Exploring a minibinder against a SnoaL-like protein

The target is a SnoaL-like domain-containing protein from Micromonospora.

Target sequence: MVDRDGAEAASTEQQRNVEVVRRYLRTFVTKDLAELAEVVAEDVEVYGSGTAVRGRRYPEAAVSSPGLTVLDQQILEIFAAEDRVVVSMAQTYRRDATGATTVQSACKMYRLAGGRIVQFWGEQDTYGLLRGLGLLPDEPIAF

Starting binder sequence: KKVEVKVEYDPEDDLYDVIGYFIDDSDPGNIKVVVLKAFIADKDKAYKAAKILEHIFKKAPSFEDLVGVLFHIEVFLINHYGAKAVKWKLYSN

In silico complex, binder last:
């Protein structure tokens, strides 16, 4: 049986956490690194795709991408559970120099503390992105 | 523009350094350079990564276009070629 006061307080904190993640996601469109610094911890931990890196430079690099324009950001699912926010989304990128466009899907989970993202796990189709932007050979790639 | 990618073995770390140079000389008064290094343990993957990196650099029409995708190249080399780390430096005169 859920304590009504406890459930409401957790729901309110979870709503704030969802908004923090929405603010972060908007920086992909705006490229506003000052806003990113307000919502992402300086020592943020980033996991996914066989990587584990630390520091805000990582999401800053992902957001900055000067010459890639996010034409559309579709948040398909976003919800909180405990101190985490889960997102399923698709972003449409344009490579400004060539006009190439492609859609990249991603699934990400964020952990929040003190109103900031302190950890996130992400999977996104980077092979598909580079191919869709015309950066890879047409023939199949040997790995 | 000028593109060169080479592979150098580092015996101290037992890693292959895949090193890409992208020189944007389209403005003689402002030559801009990207140097990207990926550190890969598997020799075969390092040489395959070098070929792909060279192709990517050749498909980038300018310094600004390449800088915009460096993060994605880093993730790609880590995920598909086993790079332990990727670093890049940007230069201009």
């Amino acid at each position: 049986m859920v304590d009504r006061d406890g459930a409401e307080a957790a729901s309110t904190e979870q709503q704030r956490n969802v908004e923090v993640v929405r603010r972060y996601l908007r920086t992909f469109v705006t490229k506003d690194l000052a806003e990113l610094a307000e919502v992402v911890a300086e020592d943020v931990e980033v996991y996914g795709s066989g990587t584990a890196v630390r520091g805000r430079r990582y999401p800053e690099a992902a957001v900055s991408s000067p010459g890639l324009t996010v034409l559309d950001q579709q948040i398909l699912e976003i919800f909180a559970a405990e101190d985490r926010v889960v997102v399923s989304m698709a972003q449409t990128y344009r490579r400004d120099a060539t006009g190439a466009t492609t859609v990249q899907s991603a699934c990400k989970m964020y952990r929040l503390a003190g109103g900031r993202i302190v950890q996130f796990w992400g999977e996104q189709d980077t092979y598909g992105l580079l191919r869709g932007l015309g950066l890879l050979p047409d023939e199949p790639i040997a790995f | 523009k000028k593109v060169e990618v080479k592979v150098e073995y580092d015996p101290e770390d037992d890693l292959y350094d895949v090193i890409g140079y992208f020189i944007d000389d389209s403005d003689p008064g402002n030559i801009k350079v990207v140097v990207l290094k990926a550190f890969i343990a598997d020799k075969d993957k390092a040489y395959k990564a070098a070929k792909i990196l060279e192709h990517i650099f050749k498909k980038a029409p300018s310094f600004e276009d390449l800088v915009g995708v460096l993060f994605h190249i880093e993730v790609f080399l880590i995920n598909h070629y086993g790079a332990k780390a990727v670093k890049w430096k940007l230069y201009s005169n």

All structures and outcomes here are computed predictions about the interface, and none has been checked by experiment.

1. What does P61V do in the loop between the binder's two helices? Result: the change is predicted to be beneficial. The proline rests against target A97, whereas valine only grazes target R95 and A97, and binder G68 loses its backbone hydrogen bond to target S65. These contacts do not explain the gain, though removing proline may let the loop settle more comfortably. This design becomes the parent, on which further changes are made.

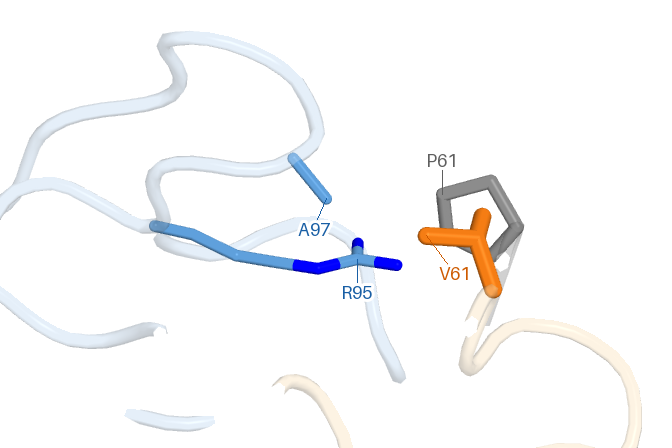
P61V near target R95 and A97, with the old side chain gray, the new one orange and target residues blue. In every panel, a dashed line is a polar contact in that particular model; the text goes by what most predictions agree on, which may be fewer bonds.

2. How does the binder fare with I52Y and K59Q in its first helix, plus D65Y and E74G in its second? Result: the set is predicted to be strongly deleterious, and the parent stays. In the parent, I52 nestles against target L136, P137 and I141, K59 touches target L135, D65 forms a salt bridge with target R95, and E74 hardly engages. The new design cannot be placed reliably on the target. Crowding a nonpolar patch and removing a charge pair are plausible causes, but neither is isolated.

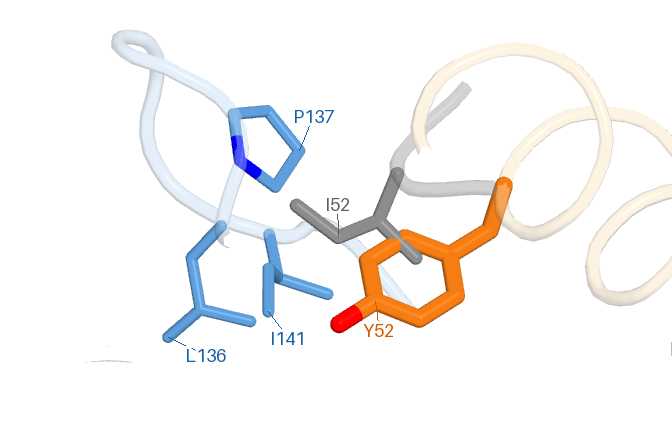
I52Y with target L136, P137 and I141.

3. What about I56D alone, in the binder's first helix? Result: this is predicted to be strongly deleterious and is discarded. Isoleucine lies against target L135 and L136, and with aspartate no dependable bound arrangement emerges. A carboxylate is costly to bury beside leucines, which offer it no polar side-chain partner, so this position probably needs to be hydrophobic.

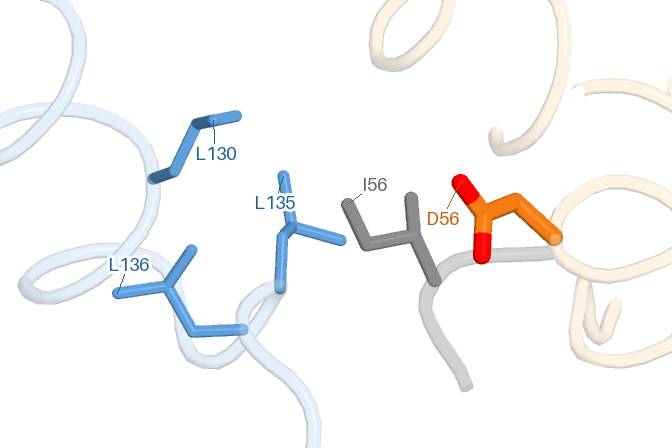
I56D with target L130, L135 and L136.

4. What follows from K48R in the binder's first helix, with V75E and I78K in the second? Result: together they are predicted to be beneficial, giving a new parent. Binder R48 keeps its contacts with target A142 and F143 and adds a hydrogen bond to the latter's backbone. Binder E75 still touches target T126 and now hydrogen-bonds to target Q124. Binder K78 hydrogen-bonds to target T51, which isoleucine scarcely reached. Matching polar groups with polar partners likely helps, although the credit belongs to the set.

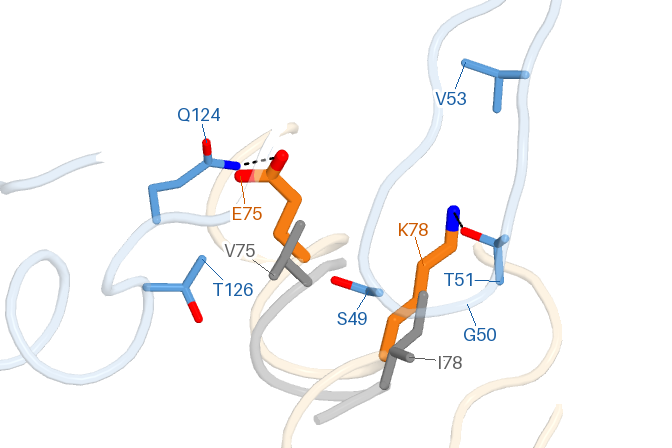
V75E and I78K with target S49, T51, Q124 and T126.

5. What happens with F76I and Y81D in the binder's second helix and K84M in the following strand? Result: the prediction is deleterious, so the parent is kept. Binder F76 sits among target T126, Y127, L130, L136 and F143, and isoleucine no longer reaches L136 or F143. Binder Y81 lies against target F143 and hydrogen-bonds to the backbone of target A142, while aspartate makes no lasting contact. Binder position 84 contributes little either way. Losing aromatic cover around target F143 is a reasonable explanation.

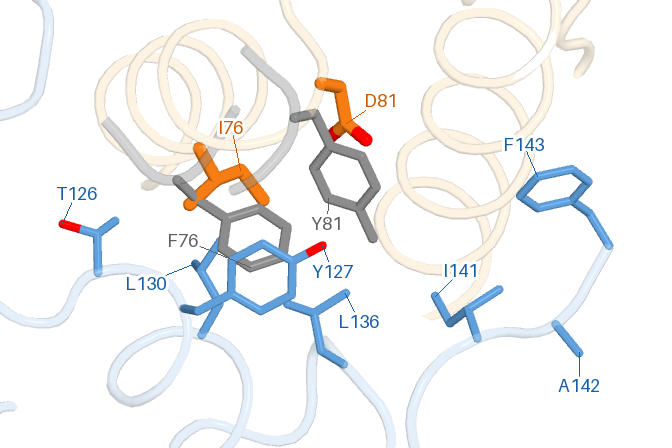
F76I and Y81D with target Y127, L130, L136, A142 and F143.

6. How do R48K in the binder's first helix and F63Y, E75D and K78F in the second play out? Result: they are predicted to be roughly neutral and are not carried forward. Binder D75 keeps the hydrogen bond to target Q124 and adds another to target S49. Binder F78 leans on target S49 and T51 without lysine's hydrogen bond, and binder K48 gives up the bond to the backbone of target F143. Binder position 63 stays out of steady contact. The gains and losses may cancel, or each may matter little.

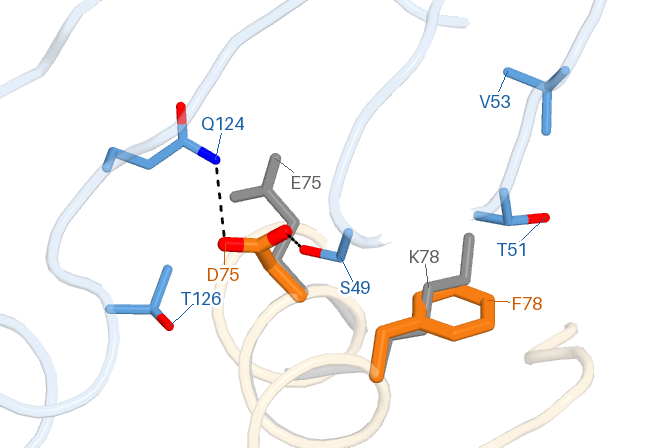
E75D and K78F with target S49, T51, Q124 and T126.

7. What does F76M do on its own in the binder's second helix? Result: it is predicted to be deleterious, and phenylalanine stays. Methionine retains target Y127 and L130 and gains a backbone hydrogen bond to target T126, but loses target L136 and F143, as isoleucine did in design 5. Hydrophobic character alone seems insufficient here, probably because a broad ring is needed to span the patch.

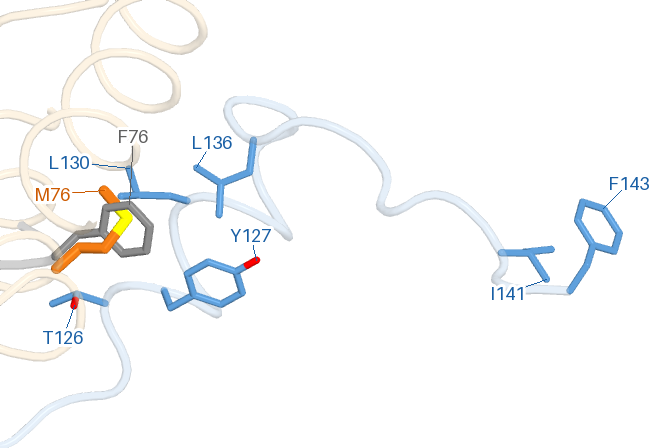
F76M with target T126, Y127, L130, L136 and F143.

8. What comes of E64D, early in the binder's second helix? Result: the predicted effect is about neutral, leaving the parent in place. Glutamate only brushes target P66 and G67. With aspartate, the residue settles against P66 and its backbone hydrogen-bonds to that of G67. The closer contact brings no clear benefit, suggesting that side-chain length matters little here.

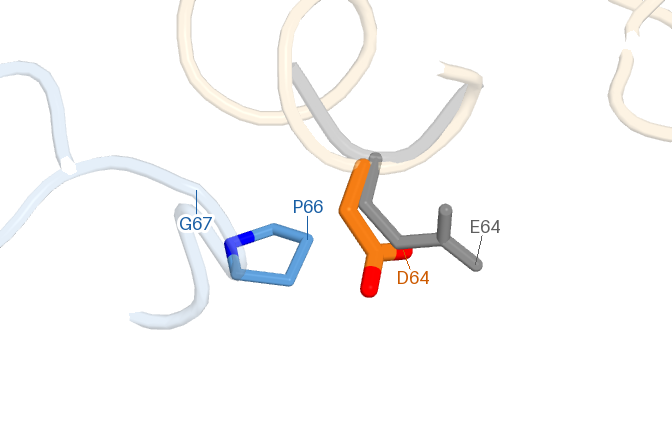
E64D with target P66 and G67.

9. And H80Y, near the far end of that binder helix? Result: this change is predicted to be essentially neutral and is not adopted. Histidine and tyrosine both lie against target Y127 and F143, although binder F76 loses touch with target T126. Either flat ring appears able to serve these aromatic neighbors.

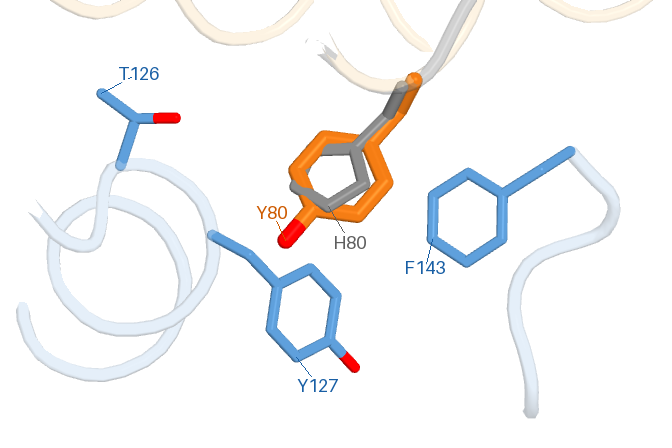
H80Y with target T126, Y127 and F143.

10. What if H80Y comes with F71P and N79K in the same helix and S62N in the binder's preceding loop? Result: the combination is predicted to be beneficial and becomes the parent. Binder N79 hydrogen-bonds to target S49 and T126, whereas lysine forms a salt bridge with target E123 and a hydrogen bond to the backbone of target Q124. Binder E75 now also lies near target E123, so the lysine may offset repulsion between the acids. Binder P71 gives up phenylalanine's contacts with target Y58 and A62, Y80 keeps histidine's partners, and position 62 has no steady partner before or after. The new charge pair is an appealing explanation, but only H80Y has been tried alone.

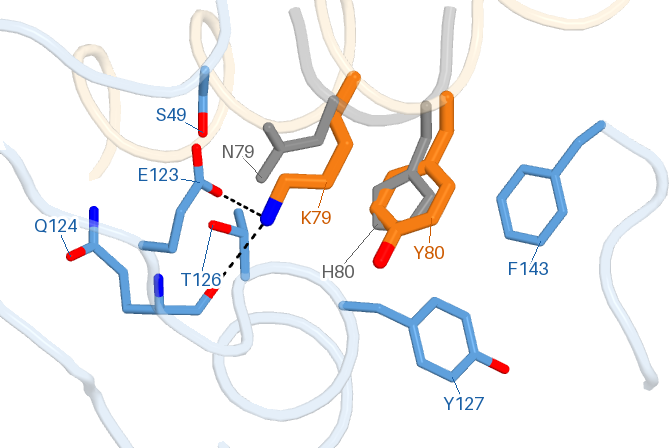
N79K and H80Y with target S49, E123, Q124, Y127 and F143.

11. How does the binder respond to I56M in the first helix, A60W in the loop and F76L in the second helix? Result: the set is predicted to be strongly deleterious and is dropped. Binder M56 preserves the contacts with target L135 and L136, and binder W60 merely skims target R95. Binder L76 loses target L136 and F143, like the earlier replacements there. That loss probably contributes. The bulky tryptophan may also disturb the loop's surroundings, since binder E64 parts from target P66 and binder G68 loses its bond to target S65.

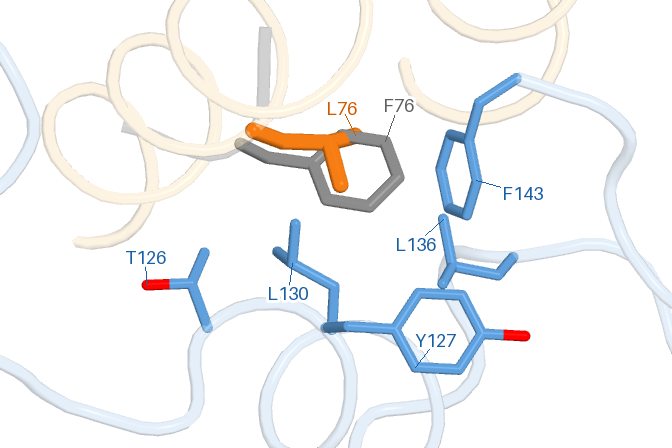
F76L with target Y127, L130, L136 and F143.

12. What is the effect of D65E, G68F and E75N, all in the binder's second helix? Result: a strongly deleterious effect is predicted, and the parent stands. Binder E65 maintains the salt bridge with target R95 but leaves target A97. Binder F68 presses against target S65 and L68, replacing glycine's backbone hydrogen bond to S65. Binder N75 keeps target S49 and T126 but loses target Q124. Binder K78 and K79 lose hydrogen bonds too, so a large ring in place of glycine may displace the helix, though the changes cannot be separated.

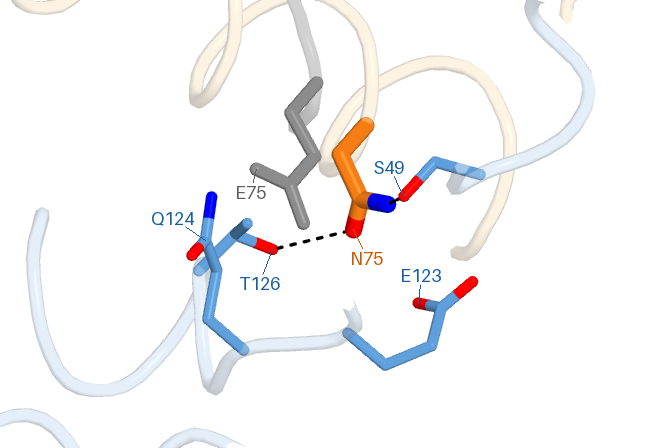
E75N with target S49, E123, Q124 and T126.

13. What does E75D do by itself in that binder helix? Result: it is predicted to be close to neutral, so glutamate remains. The shorter acid still hydrogen-bonds to target S49 and T126. It loses target Q124 but also avoids the like charge of target E123, which may compensate. Asparagine has the same partners in design 12, so losing Q124 at this position is unlikely to explain that large setback alone.

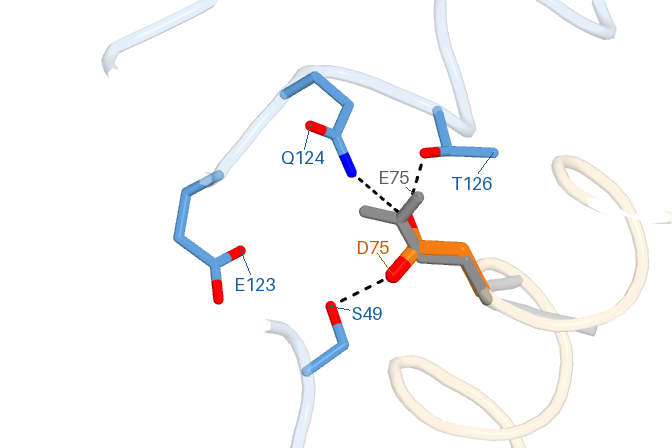
E75D with target S49, E123, Q124 and T126.

14. Where do D65P, E74V, Y80I and Y81F, spread along the binder's second helix, lead? Result: they are predicted to be strongly deleterious, and none is kept. In the parent, D65 pairs with target R95, E74 grazes target T51, Y80 meets target Y127 and F143, and Y81 hydrogen-bonds to the backbone of target A142. The new design's placement is too uncertain for its contacts to be read. Proline removes the charge and may strain the helix, while the changes at binder positions 80 and 81 remove a ring and a hydroxyl. Any of these could contribute.

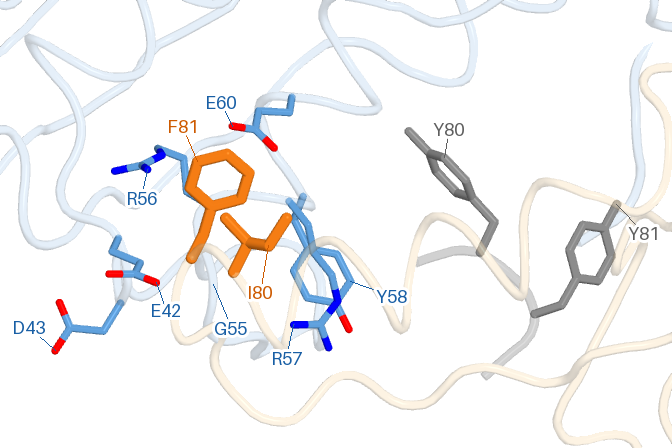
Y81F and Y80I, with the variant laid onto the parent's pose, shown with target E42, D43, G55, R56, R57, Y58 and E60.

15. How about K78Y, in the binder's second helix? Result: the prediction is roughly neutral, and lysine is retained. Tyrosine exchanges the hydrogen bond to target T51 for surface contact with target S49 and T51, much like phenylalanine in design 6. Elsewhere, binder K45 gains a hydrogen bond to the backbone of target F143. Binder position 78 seems to accept either a polar contact or a ring.

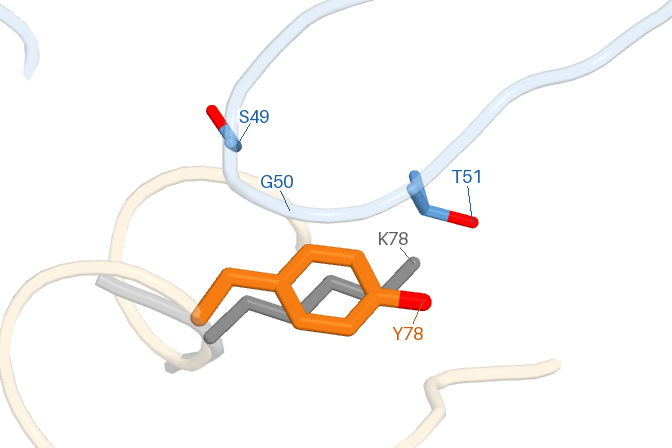
K78Y with target S49, G50 and T51.

16. What does E64Y bring to the start of the same binder helix? Result: it is predicted to be about neutral, and the parent is unchanged. Glutamate and tyrosine both rest on target P66, and new contacts from binder P71 to target A61 and A62 yield no clear advantage. Together with design 8, this suggests a position tolerant of different sizes and charges.

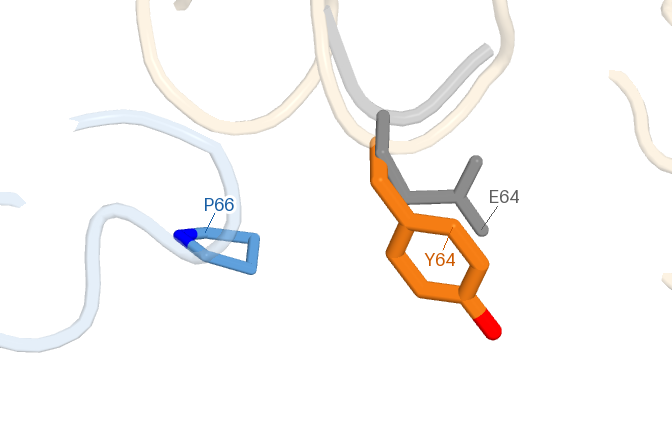
E64Y with target P66.

17. What happens when K45F in the binder's first helix joins H72L and Y81I in the second? Result: this design is predicted to be deleterious and is set aside. Binder F45 meets target F143 more fully than lysine did, and binder L72 adds target T126 and L130 to histidine's contact with target L129. However, binder I81 keeps F143 without the hydrogen bond to target A142, binder F76 loses target L136, and binder I52 loses target P137. The added hydrophobic contact apparently fails to make up for these losses.

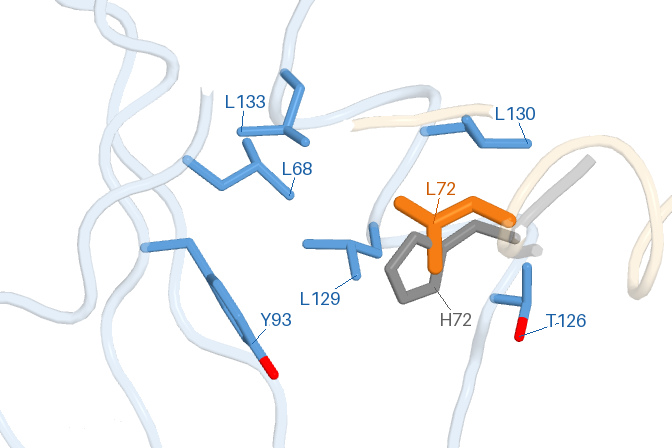
H72L with target T126, L129 and L130 among its neighbors.

18. What do H55W and K59S in the binder's first helix do alongside E64Y and K78H in the second? Result: overall they are predicted to be near neutral, and the parent stays. Binder W55 covers target L136 and P137 as histidine did. Binder S59 touches target L135 and retains the backbone hydrogen bond to target R95, which needs no particular side chain. Binder Y64 adds a backbone bond to target G67, while binder H78 touches target T51 without lysine's hydrogen bond. Keeping largely the same partners may explain the tolerance.

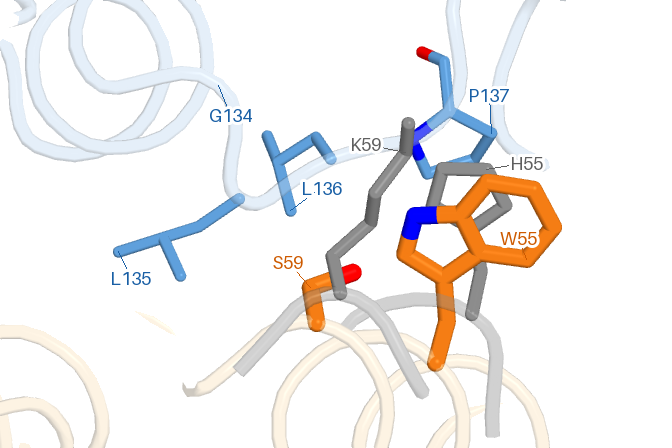
H55W and K59S with target G134, L135, L136 and P137.

The best design overall is design 10, which carries K48R, P61V, S62N, F71P, V75E, I78K, N79K and H80Y. It is predicted to be far better than the starting binder, and its interface is modelled with confidence.

Final binder sequence: KKVEVKVEYDPEDDLYDVIGYFIDDSDPGNIKVVVLKAFIADKDKAYRAAKILEHIFKKAVNFEDLVGVLPHIEEFLKKYYGAKAVKWKLYSN

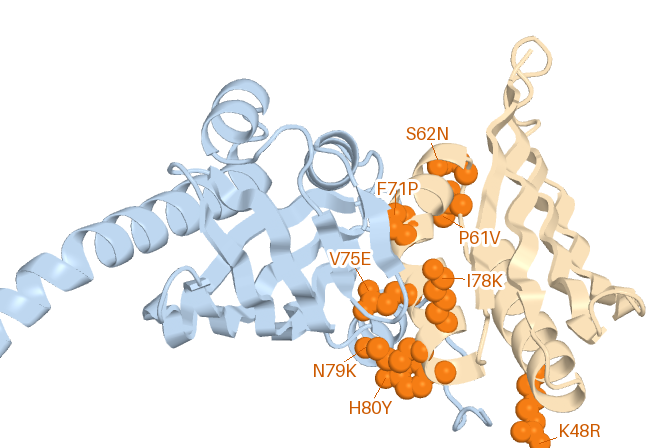
The whole final complex, with the target pale blue, the binder pale orange and side chains that differ from the start as orange spheres.

The predictions favor a binder that covers the target's hydrophobic surface from Y127 to F143. On the binder, that means nonpolar I52 and I56, rings at 55 and 80, and phenylalanine at 76, where none of the replacements tried reaches target L136 or F143. They also favor hydrogen-bonding partners for the target's polar patch: an acid at binder position 75 facing target S49 and T126, and lysine at 79 facing target E123 and Q124. The evidence for gains at 75 and 79 comes from combined changes, as does the case for keeping binder I52, a small G68, the D65 salt bridge to target R95 and the Y81 hydrogen bond to target A142.

Valine is favored over proline at binder position 61, while positions 64 and 78 tolerate varied side chains. The predictions most directly discourage an acid at binder position 56 and a nonaromatic side chain at 76, and they suggest caution with bulky additions at 52, 60 and 68.